Substitutions in an antibody Fv directed against the BolA-like protein IbaG/YrbA

The surface covered by the binder comprised a helix, the loop following it, and neighbouring strands with an adjoining loop, all on the acid stress-induced BolA-like protein IbaG/YrbA from Permianibacter. The binder was an antibody Fv. All structures and effects on binding described here were computed rather than measured.

Target sequence: MAISVEALQQRVQQAFPGDSVNATGDGYHFQLTVVSERFDGLRTVQRQQKVYAIVNDWIANGELHALTMKTLTPSEAAS

Starting Fv: VH: QVQLKESGPGLVAPSQSLSITCTVSGFSLTSSHIHWVRQPPGKGLEWLGVIYAGGNTAYNSALMSRVSISKDNSKSQVFLKMKSLQTDDTAMYYCARVPVTVGPQFVKSFYWGQGTSVTVSS VL: QAVVTQESALTTSPGETVTLTCRSSTGAAAALEYANWVQEKPDHLFTGLIGGASIRVPGVPARFSGSLIGDKAALTITGAQTEDEAIYFCALDIRGEWVFGGGTKLTVL

A model of the two together, with the target as the first chain:
């Protein structure tokens, strides 16, 4: 069973209101970029765990097979 | 430490059913997917199916009428059932873990059990 | 049904660099970006080497690397050692089903 890019985009955007969220993928494997001040002061693994928690049910149910993430602060994204 | 150990019957008569138990330790079945893979003698690997951390299953479409996977999270056990076995079902059978947690430190890869030999013979 | 194709056999020598390749017959090219590489040693000992096409499993020697080359996933062993003699399988998740290649037998002489 597969999710859509649009579903992933919408769910992550709802958790990061006002932030830049971009999702791409083929229905099984997805790429996600999130730019948020909420990542400031967090190590990469901590940032990824925050995003991962948003979609953990889809991973656990086999609906999302792989997720590659970029998790940036706005200052990191401007560089 | 992560371990997976398969236990099965060794010898099965043709047309009978196969049951194999994968007992895991060092992780929770609610945080990993468990795959079943077999290797016939002198041949490559064939994926049989998966039980996801959440309990859903998916199967090799060529075998799905004969294969069933279930689990008991509290006992740390995963069960493979196959029916209508024939001699070409003779193989090593493996369970393998794929963690649900992903990130740069957690590589999505198969973490393999030791395998159990199943021979289908009169 | 997708077929994952690998070289059947390769021979190298200690200290040499060797590259094994993996591709899908049905053009599921995106699946190659998440290819898994698995090593089989004698007595049916299976060890995961690479996931996500290029991410080494913790504990795997640095001489093993994964990459994409054209329409193929690649496993490169830089400075092969005699203990690297083994069968190497590529695995792809193609539309929710895992498909293993036929395996490459690597001989190190």
């Amino acid at each position: 069973m597969a999710i859509s890019v649009e579903a992933l985009q919408q769910r992550v955007q709802q958790a990061f209101p006002g932030d830049s969220v971009n999702a791409t993928g083929d229905g099984y494997h997805f790429q996600l970029t999130v730019v948020s001040e909420r990542f400031d002061g967090l190590r990469t693994v901590q940032r990824q765990q925050k995003v991962y928690a948003i979609v953990n049910d889809w991973i656990a149910n086999g609906e999302l097979h792989a997720l590659t993430m970029k998790t940036l602060t706005p200052s990191e994204a401007a560089s | 430490q992560v371990q997976l150990k398969e236990s099965g019957p060794g010898l099965v008569a043709p047309s009978q059913s196969l049951s194999i138990t994968c007992t895991v330790s060092g992780f929770s079945l609610t945080s990993s997917h468990i795959h079943w893979v077999r290797q016939p003698p002198g041949k490559g690997l064939e994926w049989l199916g998966v039980i996801y951390a959440g309990g859903n299953t998916a199967y090799n479409s060529a075998l799905m009428s004969r294969v069933s996977i279930s689990k008991d999270n509290s006992k740390s056990q995963v069960f493979l059932k196959m029916k209508s076995l024939q001699t070409d079902d003779t193989a090593m059978y493996y369970c393998a873990r794929v963690p649900v947690t992903v990130g740069p430190q957690f590589v999505k890869s198969f973490y393999w059990g030791q395998g159990t030999s199943v021979t289908v013979s009169s | 049904q997708a077929v994952v194709t690998q070289e059947s056999a390769l021979t190298t020598s200690p200290g040499e660099t060797v590259t094994l390749t993996c591709r899908s017959s049905t053009g599921a090219a995106a699946a190659l970006e998440y290819a898994n590489w698995v090593q089989e040693k004698p007595d049916h000992l299976f060890t995961g080497l690479i996931g996500g096409a290029s991410i080494r499993v913790p504990g795997v020697p640095a001489r093993f690397s994964g990459s994409l080359i054209g329409d193929k996933a690649a496993l490169t062993i830089t400075g092969a050692q005699t203990e690297d003699e083994a069968i190497y399988f590529c695995a792809l998740d193609i539309r929710g089903e895992w498909v293993f290649g036929g395996g490459t037998k690597l001989t190190v002489l």

Residues were numbered sequentially along each chain, not by an antibody scheme. Initially, the second heavy-chain hypervariable loop (CDR-H2) met target Ala60 to Gly62, while CDR-H3 rested on target Tyr52 and Ile59. Light-chain Tyr34 and Asp93 together engaged target His29, His65, Ala66 and Thr68. Each trial was made on, and compared with, the best design so far, termed the parent.

1. Glycine in place of light-chain Arg95 was predicted to leave complex formation essentially unaffected. Both residues only grazed target Tyr28, suggesting that the long cationic side chain had contributed little. A backbone hydrogen bond between heavy-chain Ala53 and target Ala60 was lost, and the substitution was not kept.

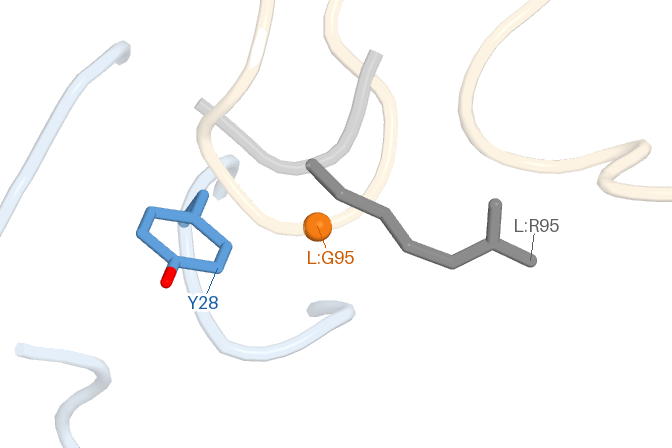
Glycine in place of light-chain Arg95 near target Tyr28, with the old side chain in gray, the new residue in orange and the target in blue. Here and below, any dashes link polar atoms that lie close in one sampled model; some don't hold up in repeat predictions, and the text doesn't count them.

2. With methionine in place of heavy-chain Phe106, predicted binding was about flat. Neither hydrophobic side chain held a persistent contact with the target, and the parent was retained.

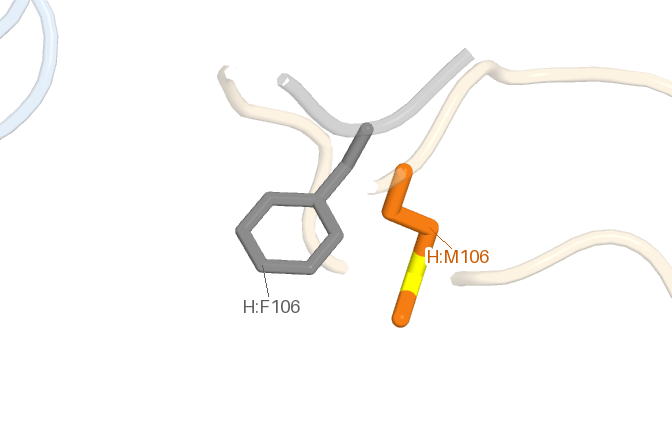
Methionine in place of heavy-chain Phe106, with the old binder superimposed on the new pose.

3. For phenylalanine in place of heavy-chain Tyr52, with serines in place of heavy-chain Asn56 and Pro104, the model expected binding to fall. Each new residue kept its predecessor's contacts, with target Asn61 and Gly62, the target Asn61 backbone and, marginally, target Gln48, respectively. The pose shifted, however: heavy-chain Val102 replaced Val100 against target Ile59, and hydrogen bonds formed to the backbones of target Phe30 and Leu67. These contacts did not readily explain the decline.

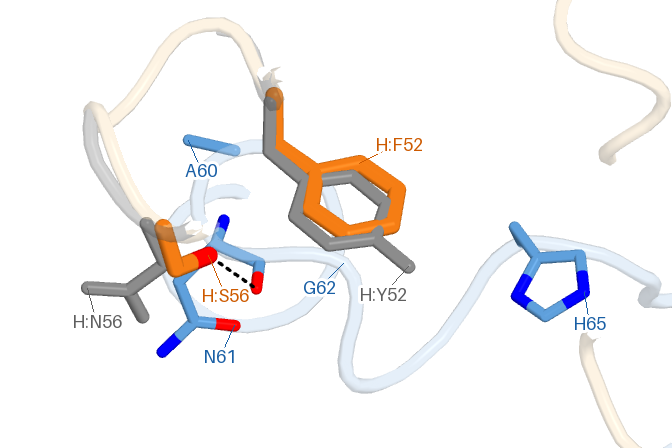
Phenylalanine and serine in place of heavy-chain Tyr52 and Asn56, with target Ala60, Asn61, Gly62 and His65.

4. Arginine in place of heavy-chain Ala53 amounted to an upgrade in predicted binding. The residue still lay against target Ala60 but exchanged its backbone hydrogen bond there for one to target Asn56. Arginine's length and hydrogen-bond donors probably let it reach a polar site on the helix inaccessible to alanine. Light-chain Tyr34 also gained a bond to the target Phe30 backbone. This variant became the parent.

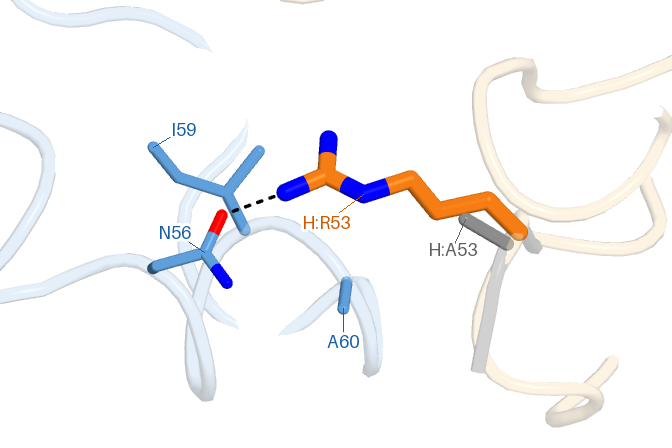
Arginine in place of heavy-chain Ala53, with target Asn56, Ile59 and Ala60.

5. Aspartate in place of heavy-chain Pro104, with phenylalanine and glycine in place of light-chain Tyr34 and Arg95, was predicted to disfavor complex formation. The aspartate hydrogen-bonded to target Gln48, and the glycine stayed peripheral. Lacking a hydroxyl, phenylalanine gave up bonds to target Phe30, Gln31 and Thr68, although its packing extended to target Leu67 and Thr68. Heavy-chain Tyr52 also lost its bond to target His65. The polar losses may have outweighed the gains in this combination.

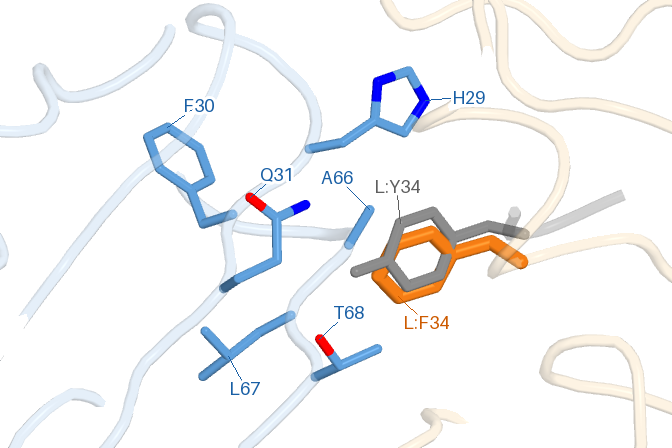
Phenylalanine in place of light-chain Tyr34, with target His29 to Gln31 and Ala66 to Thr68.

6. With serine in place of heavy-chain Asn56, and tryptophan and aspartate in place of light-chain Tyr34 and Gly96, predicted binding was sharply down. Serine preserved the bond to target Asn61, and aspartate engaged target Tyr28 and His65. The bulkier tryptophan lay against target Ala66 and Leu67 but lost tyrosine's hydrogen bonds and its contact with target His29. This plausibly contributed, as did the separation of heavy-chain Val100 from target Ile59.

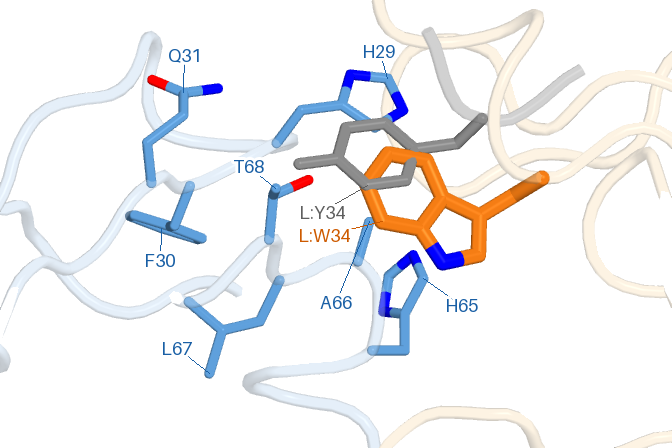
Tryptophan in place of light-chain Tyr34, with target His29 to Gln31 and His65 to Thr68.

7. For isoleucine and aspartate in place of heavy-chain Val102 and Pro104, with glycine in place of light-chain Arg95, the model expected binding to rise. Whereas valine had bonded to target Tyr52 through its backbone, isoleucine made nonpolar contacts with target Tyr52 and Ile59. Adjacent heavy-chain Gly103 gained a backbone-to-backbone bond with target Leu67, while the other substituted positions remained marginal. Better seating of CDR-H3 was a possible cause, although no single substitution could be credited. All three were carried forward.

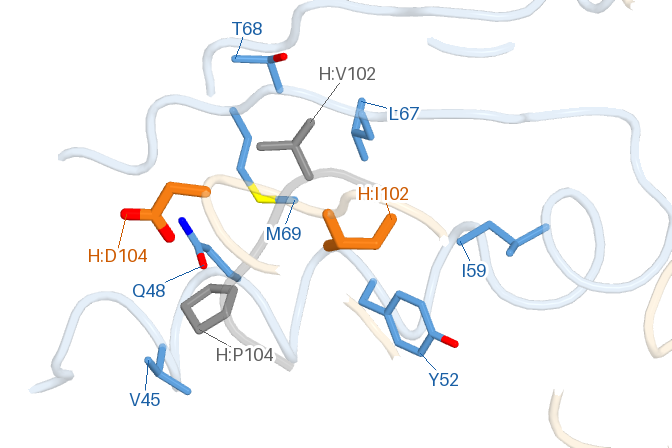
Isoleucine and aspartate in place of heavy-chain Val102 and Pro104, with target residues including Gln48, Tyr52, Ile59 and Leu67.

8. Leucine and glutamate in place of heavy-chain Asn56 and Asp104, with threonine in place of light-chain Gly96, represented a large downgrade in predicted binding. No reliable pose was obtained. Leucine could not have reproduced asparagine's side-chain hydrogen bonding at the target Asn61 backbone, but its share of the loss was unresolved.

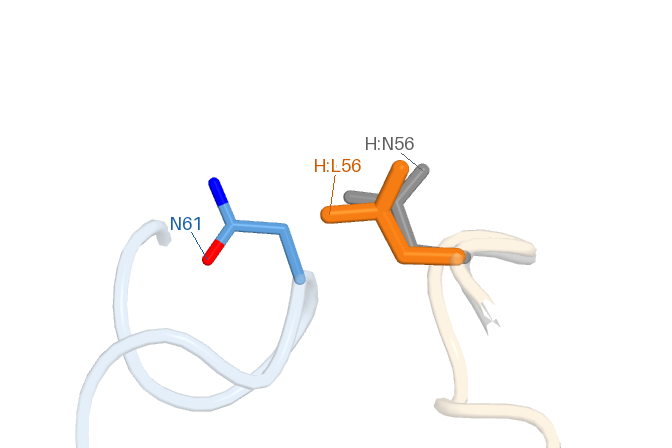
Leucine in place of heavy-chain Asn56, superimposed on the parent's pose beside target Asn61.

9. Methionine in place of heavy-chain Phe106, with threonine and phenylalanine in place of light-chain Ala30 and Tyr34, likely disfavored complex formation, according to the model. Methionine found no lasting contact, and threonine added target His29 to an existing contact with target Asp26. Phenylalanine again traded hydrogen bonds for broader packing, while light-chain Glu33 took up a bond to target Gln31. The contacts did not single out a cause.

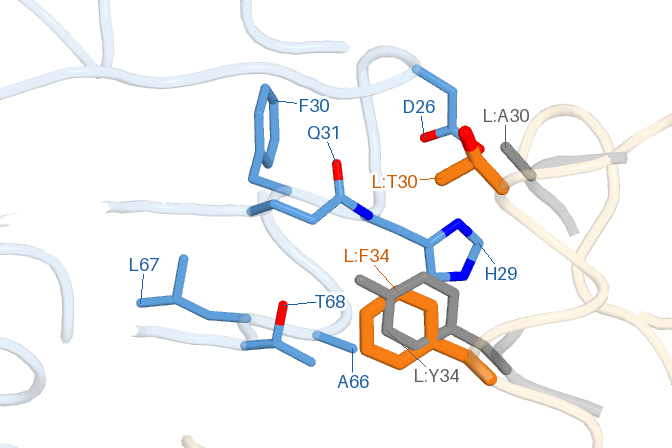
Threonine and phenylalanine in place of light-chain Ala30 and Tyr34, with target residues including Asp26, His29, Gln31 and Thr68.

10. With leucine in place of light-chain Glu33 and arginines in place of light-chain Tyr34 and Asp93, computed binding was far down. The complex could not be modelled with confidence. In the parent, the glutamate was peripheral, but tyrosine and aspartate both lay against target His29, and aspartate bonded to target His65. Long cationic side chains may have been poorly suited to this histidine-bearing patch.

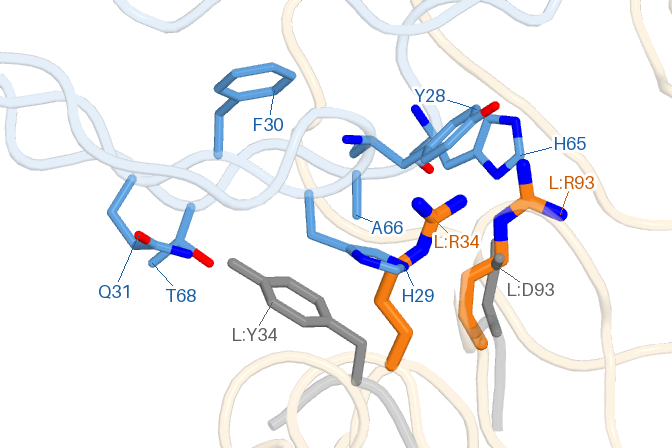
Arginines in place of light-chain Tyr34 and Asp93, superimposed on the parent's pose near target His29, His65 and Thr68.

11. For proline, aspartate and isoleucine in place of heavy-chain Gly54, Asn56 and Val100, the model expected binding to fall steeply. The original residues had met target Ala60, Asn61 and Ile59, respectively, but the variant's placement was uncertain. Proline lacks a backbone amide hydrogen and aspartate a side-chain donor, so either could have disrupted bonding to the target backbone.

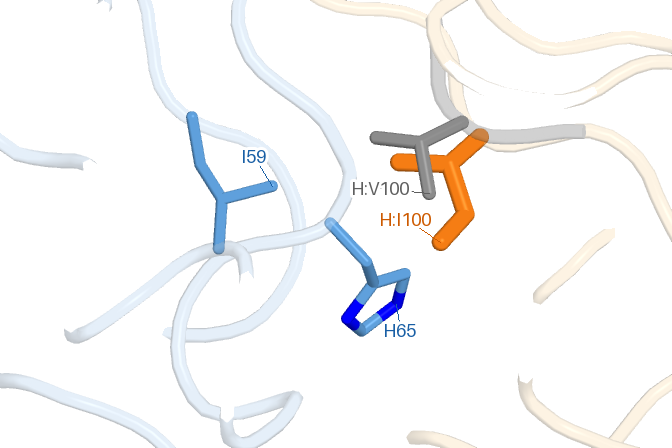
Isoleucine in place of heavy-chain Val100, with target Ile59 and His65.

12. Asparagine and leucine in place of heavy-chain Gly54 and Asn56, with tryptophan in place of light-chain Gly96, constituted a severe downgrade in modelled binding. No dependable pose emerged. The CDR-H2 bonds to target Ala60 and Asn61 may have been disturbed, and tryptophan may have crowded target Tyr28 and His65, which glycine had only brushed.

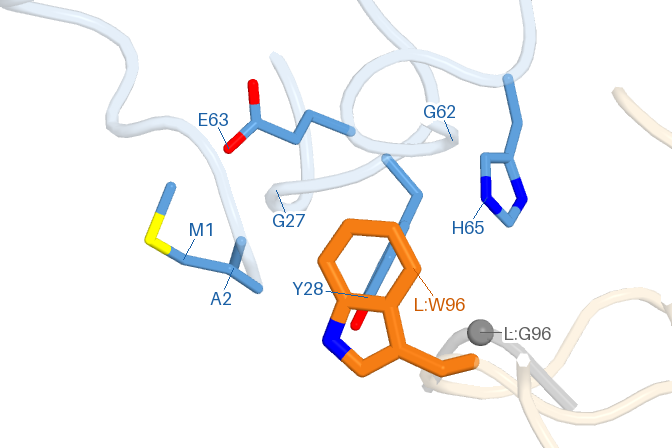
Tryptophan in place of light-chain Gly96, superimposed on the parent's pose near target Tyr28, Glu63 and His65.

13. Leucine and serine in place of heavy-chain Val100 and Thr101, with aspartate in place of light-chain Tyr34, were predicted to disfavor complex formation. Serine preserved the backbone bond to target Leu67, but leucine lost valine's contact with target Ile59. Aspartate stayed against target His29 and Ala66, yet was presumably too short to bond with target Phe30, Gln31 and Thr68. Added packing elsewhere apparently did not compensate.

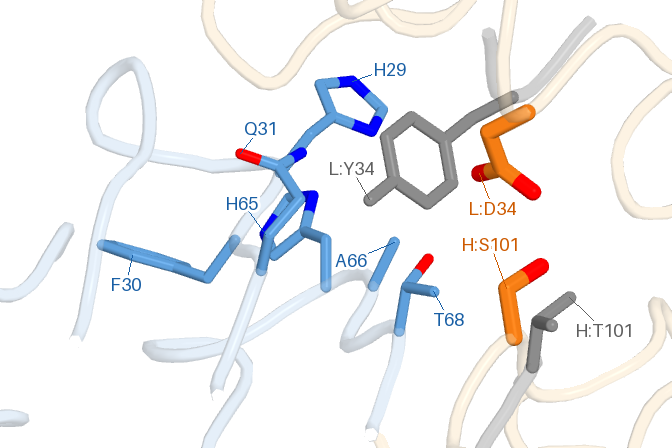
Aspartate in place of light-chain Tyr34 and serine in place of heavy-chain Thr101, with target residues including His29, Ala66 and Thr68.

14. With aspartate and serine in place of heavy-chain Tyr52 and Gly54, and serine in place of light-chain Tyr34, predicted binding was greatly reduced. The Fv could not be placed reliably. Small polar residues had replaced one ring covering target Asn61 and Gly62 and another covering target His29 and Ala66, possibly depriving both chains of packing at once.

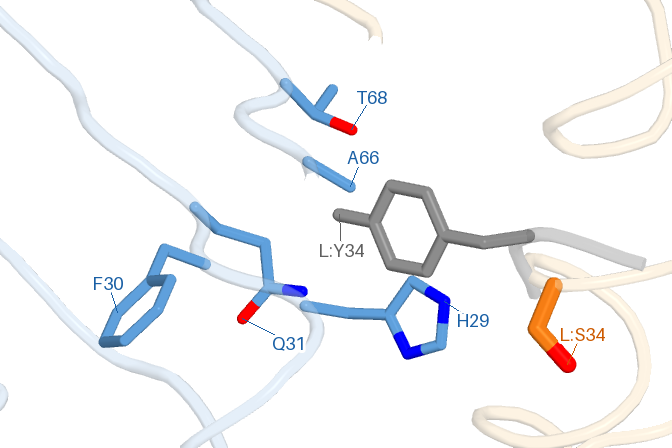
Serine in place of light-chain Tyr34, with target His29 to Gln31, Ala66 and Thr68.

15. For valines in place of heavy-chain Thr101 and Ile102, with proline in place of heavy-chain Asp104, the model expected binding roughly to hold. Heavy-chain Val101 kept the bond to target Leu67, which involved only backbone atoms. Heavy-chain Val102 covered target Tyr52, Ile59 and Leu67, and proline, like aspartate, merely skirted target Gln48. Reversing part of trial 7 thus had little apparent cost in this combination, and the parent was retained.

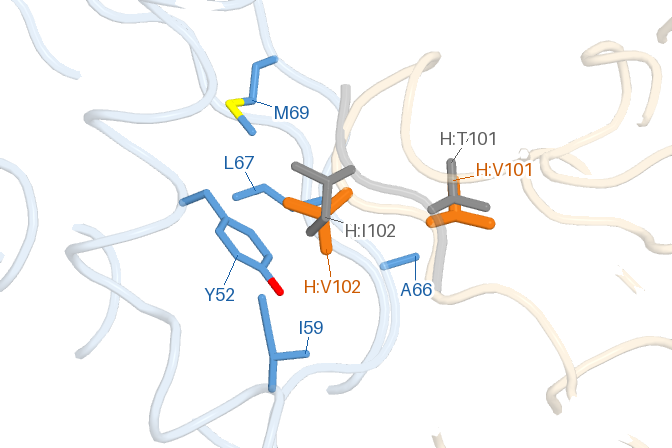
Valines in place of heavy-chain Thr101 and Ile102, with target residues including Tyr52, Ile59 and Leu67.

16. Alanine and isoleucine in place of heavy-chain Arg53 and Thr101, with leucine in place of light-chain Asp93, amounted to a major downgrade in predicted binding. The pose was too uncertain to interpret. The nonpolar replacements could not have supplied arginine's hydrogen bonds to target Tyr52 and Asn56 or aspartate's to target His65, which probably contributed.

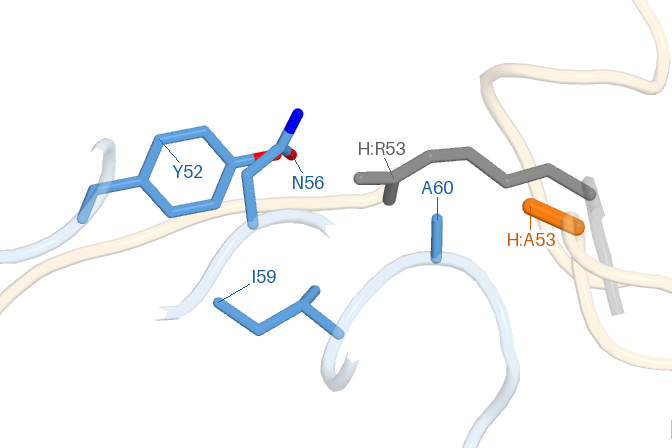
Alanine in place of heavy-chain Arg53, with target Tyr52, Asn56, Ile59 and Ala60.

17. Methionine in place of heavy-chain Phe106, with phenylalanine and lysine in place of light-chain Tyr34 and Gly96, was predicted to favor complex formation. Methionine now reached target Tyr52, and phenylalanine covered target His29 and Ala66 to Thr68 without tyrosine's hydrogen bonds. Lysine lay against target Tyr28, whose aromatic ring could suit a long cationic side chain. Trial 9 had shared the parent and the other two substitutions, so the difference pointed to the lysine, the absence of light-chain Thr30, or both. This variant became the parent.

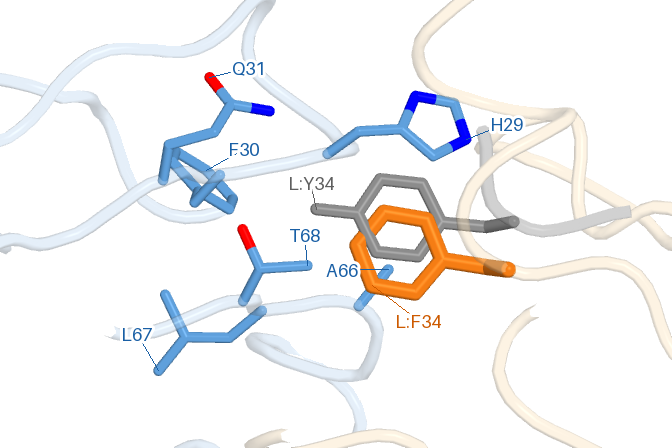
Phenylalanine in place of light-chain Tyr34, with target His29 to Gln31 and Ala66 to Thr68.

18. With threonine in place of light-chain Asp93, predicted binding was sharply down. The residue's backbone still bonded to target His29, but its side-chain bond to target His65 disappeared. Because this was the only substitution, the carboxylate's interaction with that histidine was inferred to be important.

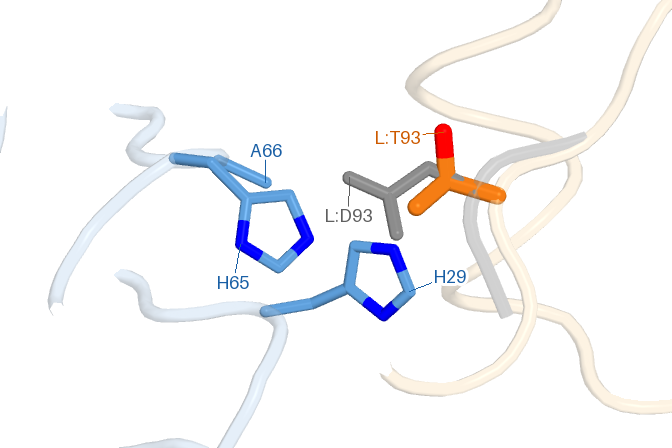
Threonine in place of light-chain Asp93, with target His29, His65 and Ala66.

The best design was that of trial 17, with a confidently modelled interface and predicted binding far better than at the start. It carried heavy-chain Arg53, Ile102, Asp104 and Met106, and light-chain Phe34, Gly95 and Lys96.

Final Fv: VH: QVQLKESGPGLVAPSQSLSITCTVSGFSLTSSHIHWVRQPPGKGLEWLGVIYRGGNTAYNSALMSRVSISKDNSKSQVFLKMKSLQTDDTAMYYCARVPVTIGDQMVKSFYWGQGTSVTVSS VL: QAVVTQESALTTSPGETVTLTCRSSTGAAAALEFANWVQEKPDHLFTGLIGGASIRVPGVPARFSGSLIGDKAALTITGAQTEDEAIYFCALDIGKEWVFGGGTKLTVL

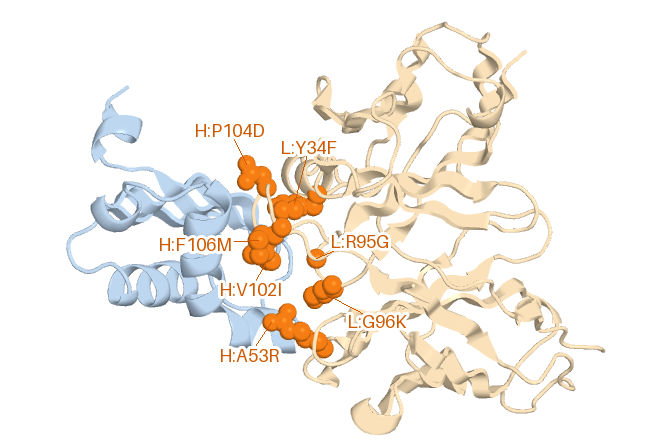
The final complex, with the target in pale blue, the binder in pale orange and side chains differing from the start as orange spheres.

The predictions most directly favored aspartate at light-chain 93, bonded to target His65, and arginine at heavy-chain 53, reaching target Asn56 and Tyr52. Each was supported by a single substitution, whereas the remaining preferences were inferred from combinations. In CDR-H3, the predictions favored backbone pairing of residues 101 and 103 with target Leu67, around a branched hydrophobic residue at 102 facing target Ile59. In the light chain, they favored tyrosine or, depending on context, phenylalanine at 34 over target His29 and Ala66, and lysine at 96 against target Tyr28. They also favored retaining heavy-chain Tyr52, Gly54 and Asn56 along target Ala60 to Gly62, since every combination that altered them fared worse. On the same computed evidence, the changes to avoid were removal of the light-chain 93 carboxylate; small, charged or oversized residues at light-chain 34; and, less certainly, aspartate, threonine or tryptophan at light-chain 96.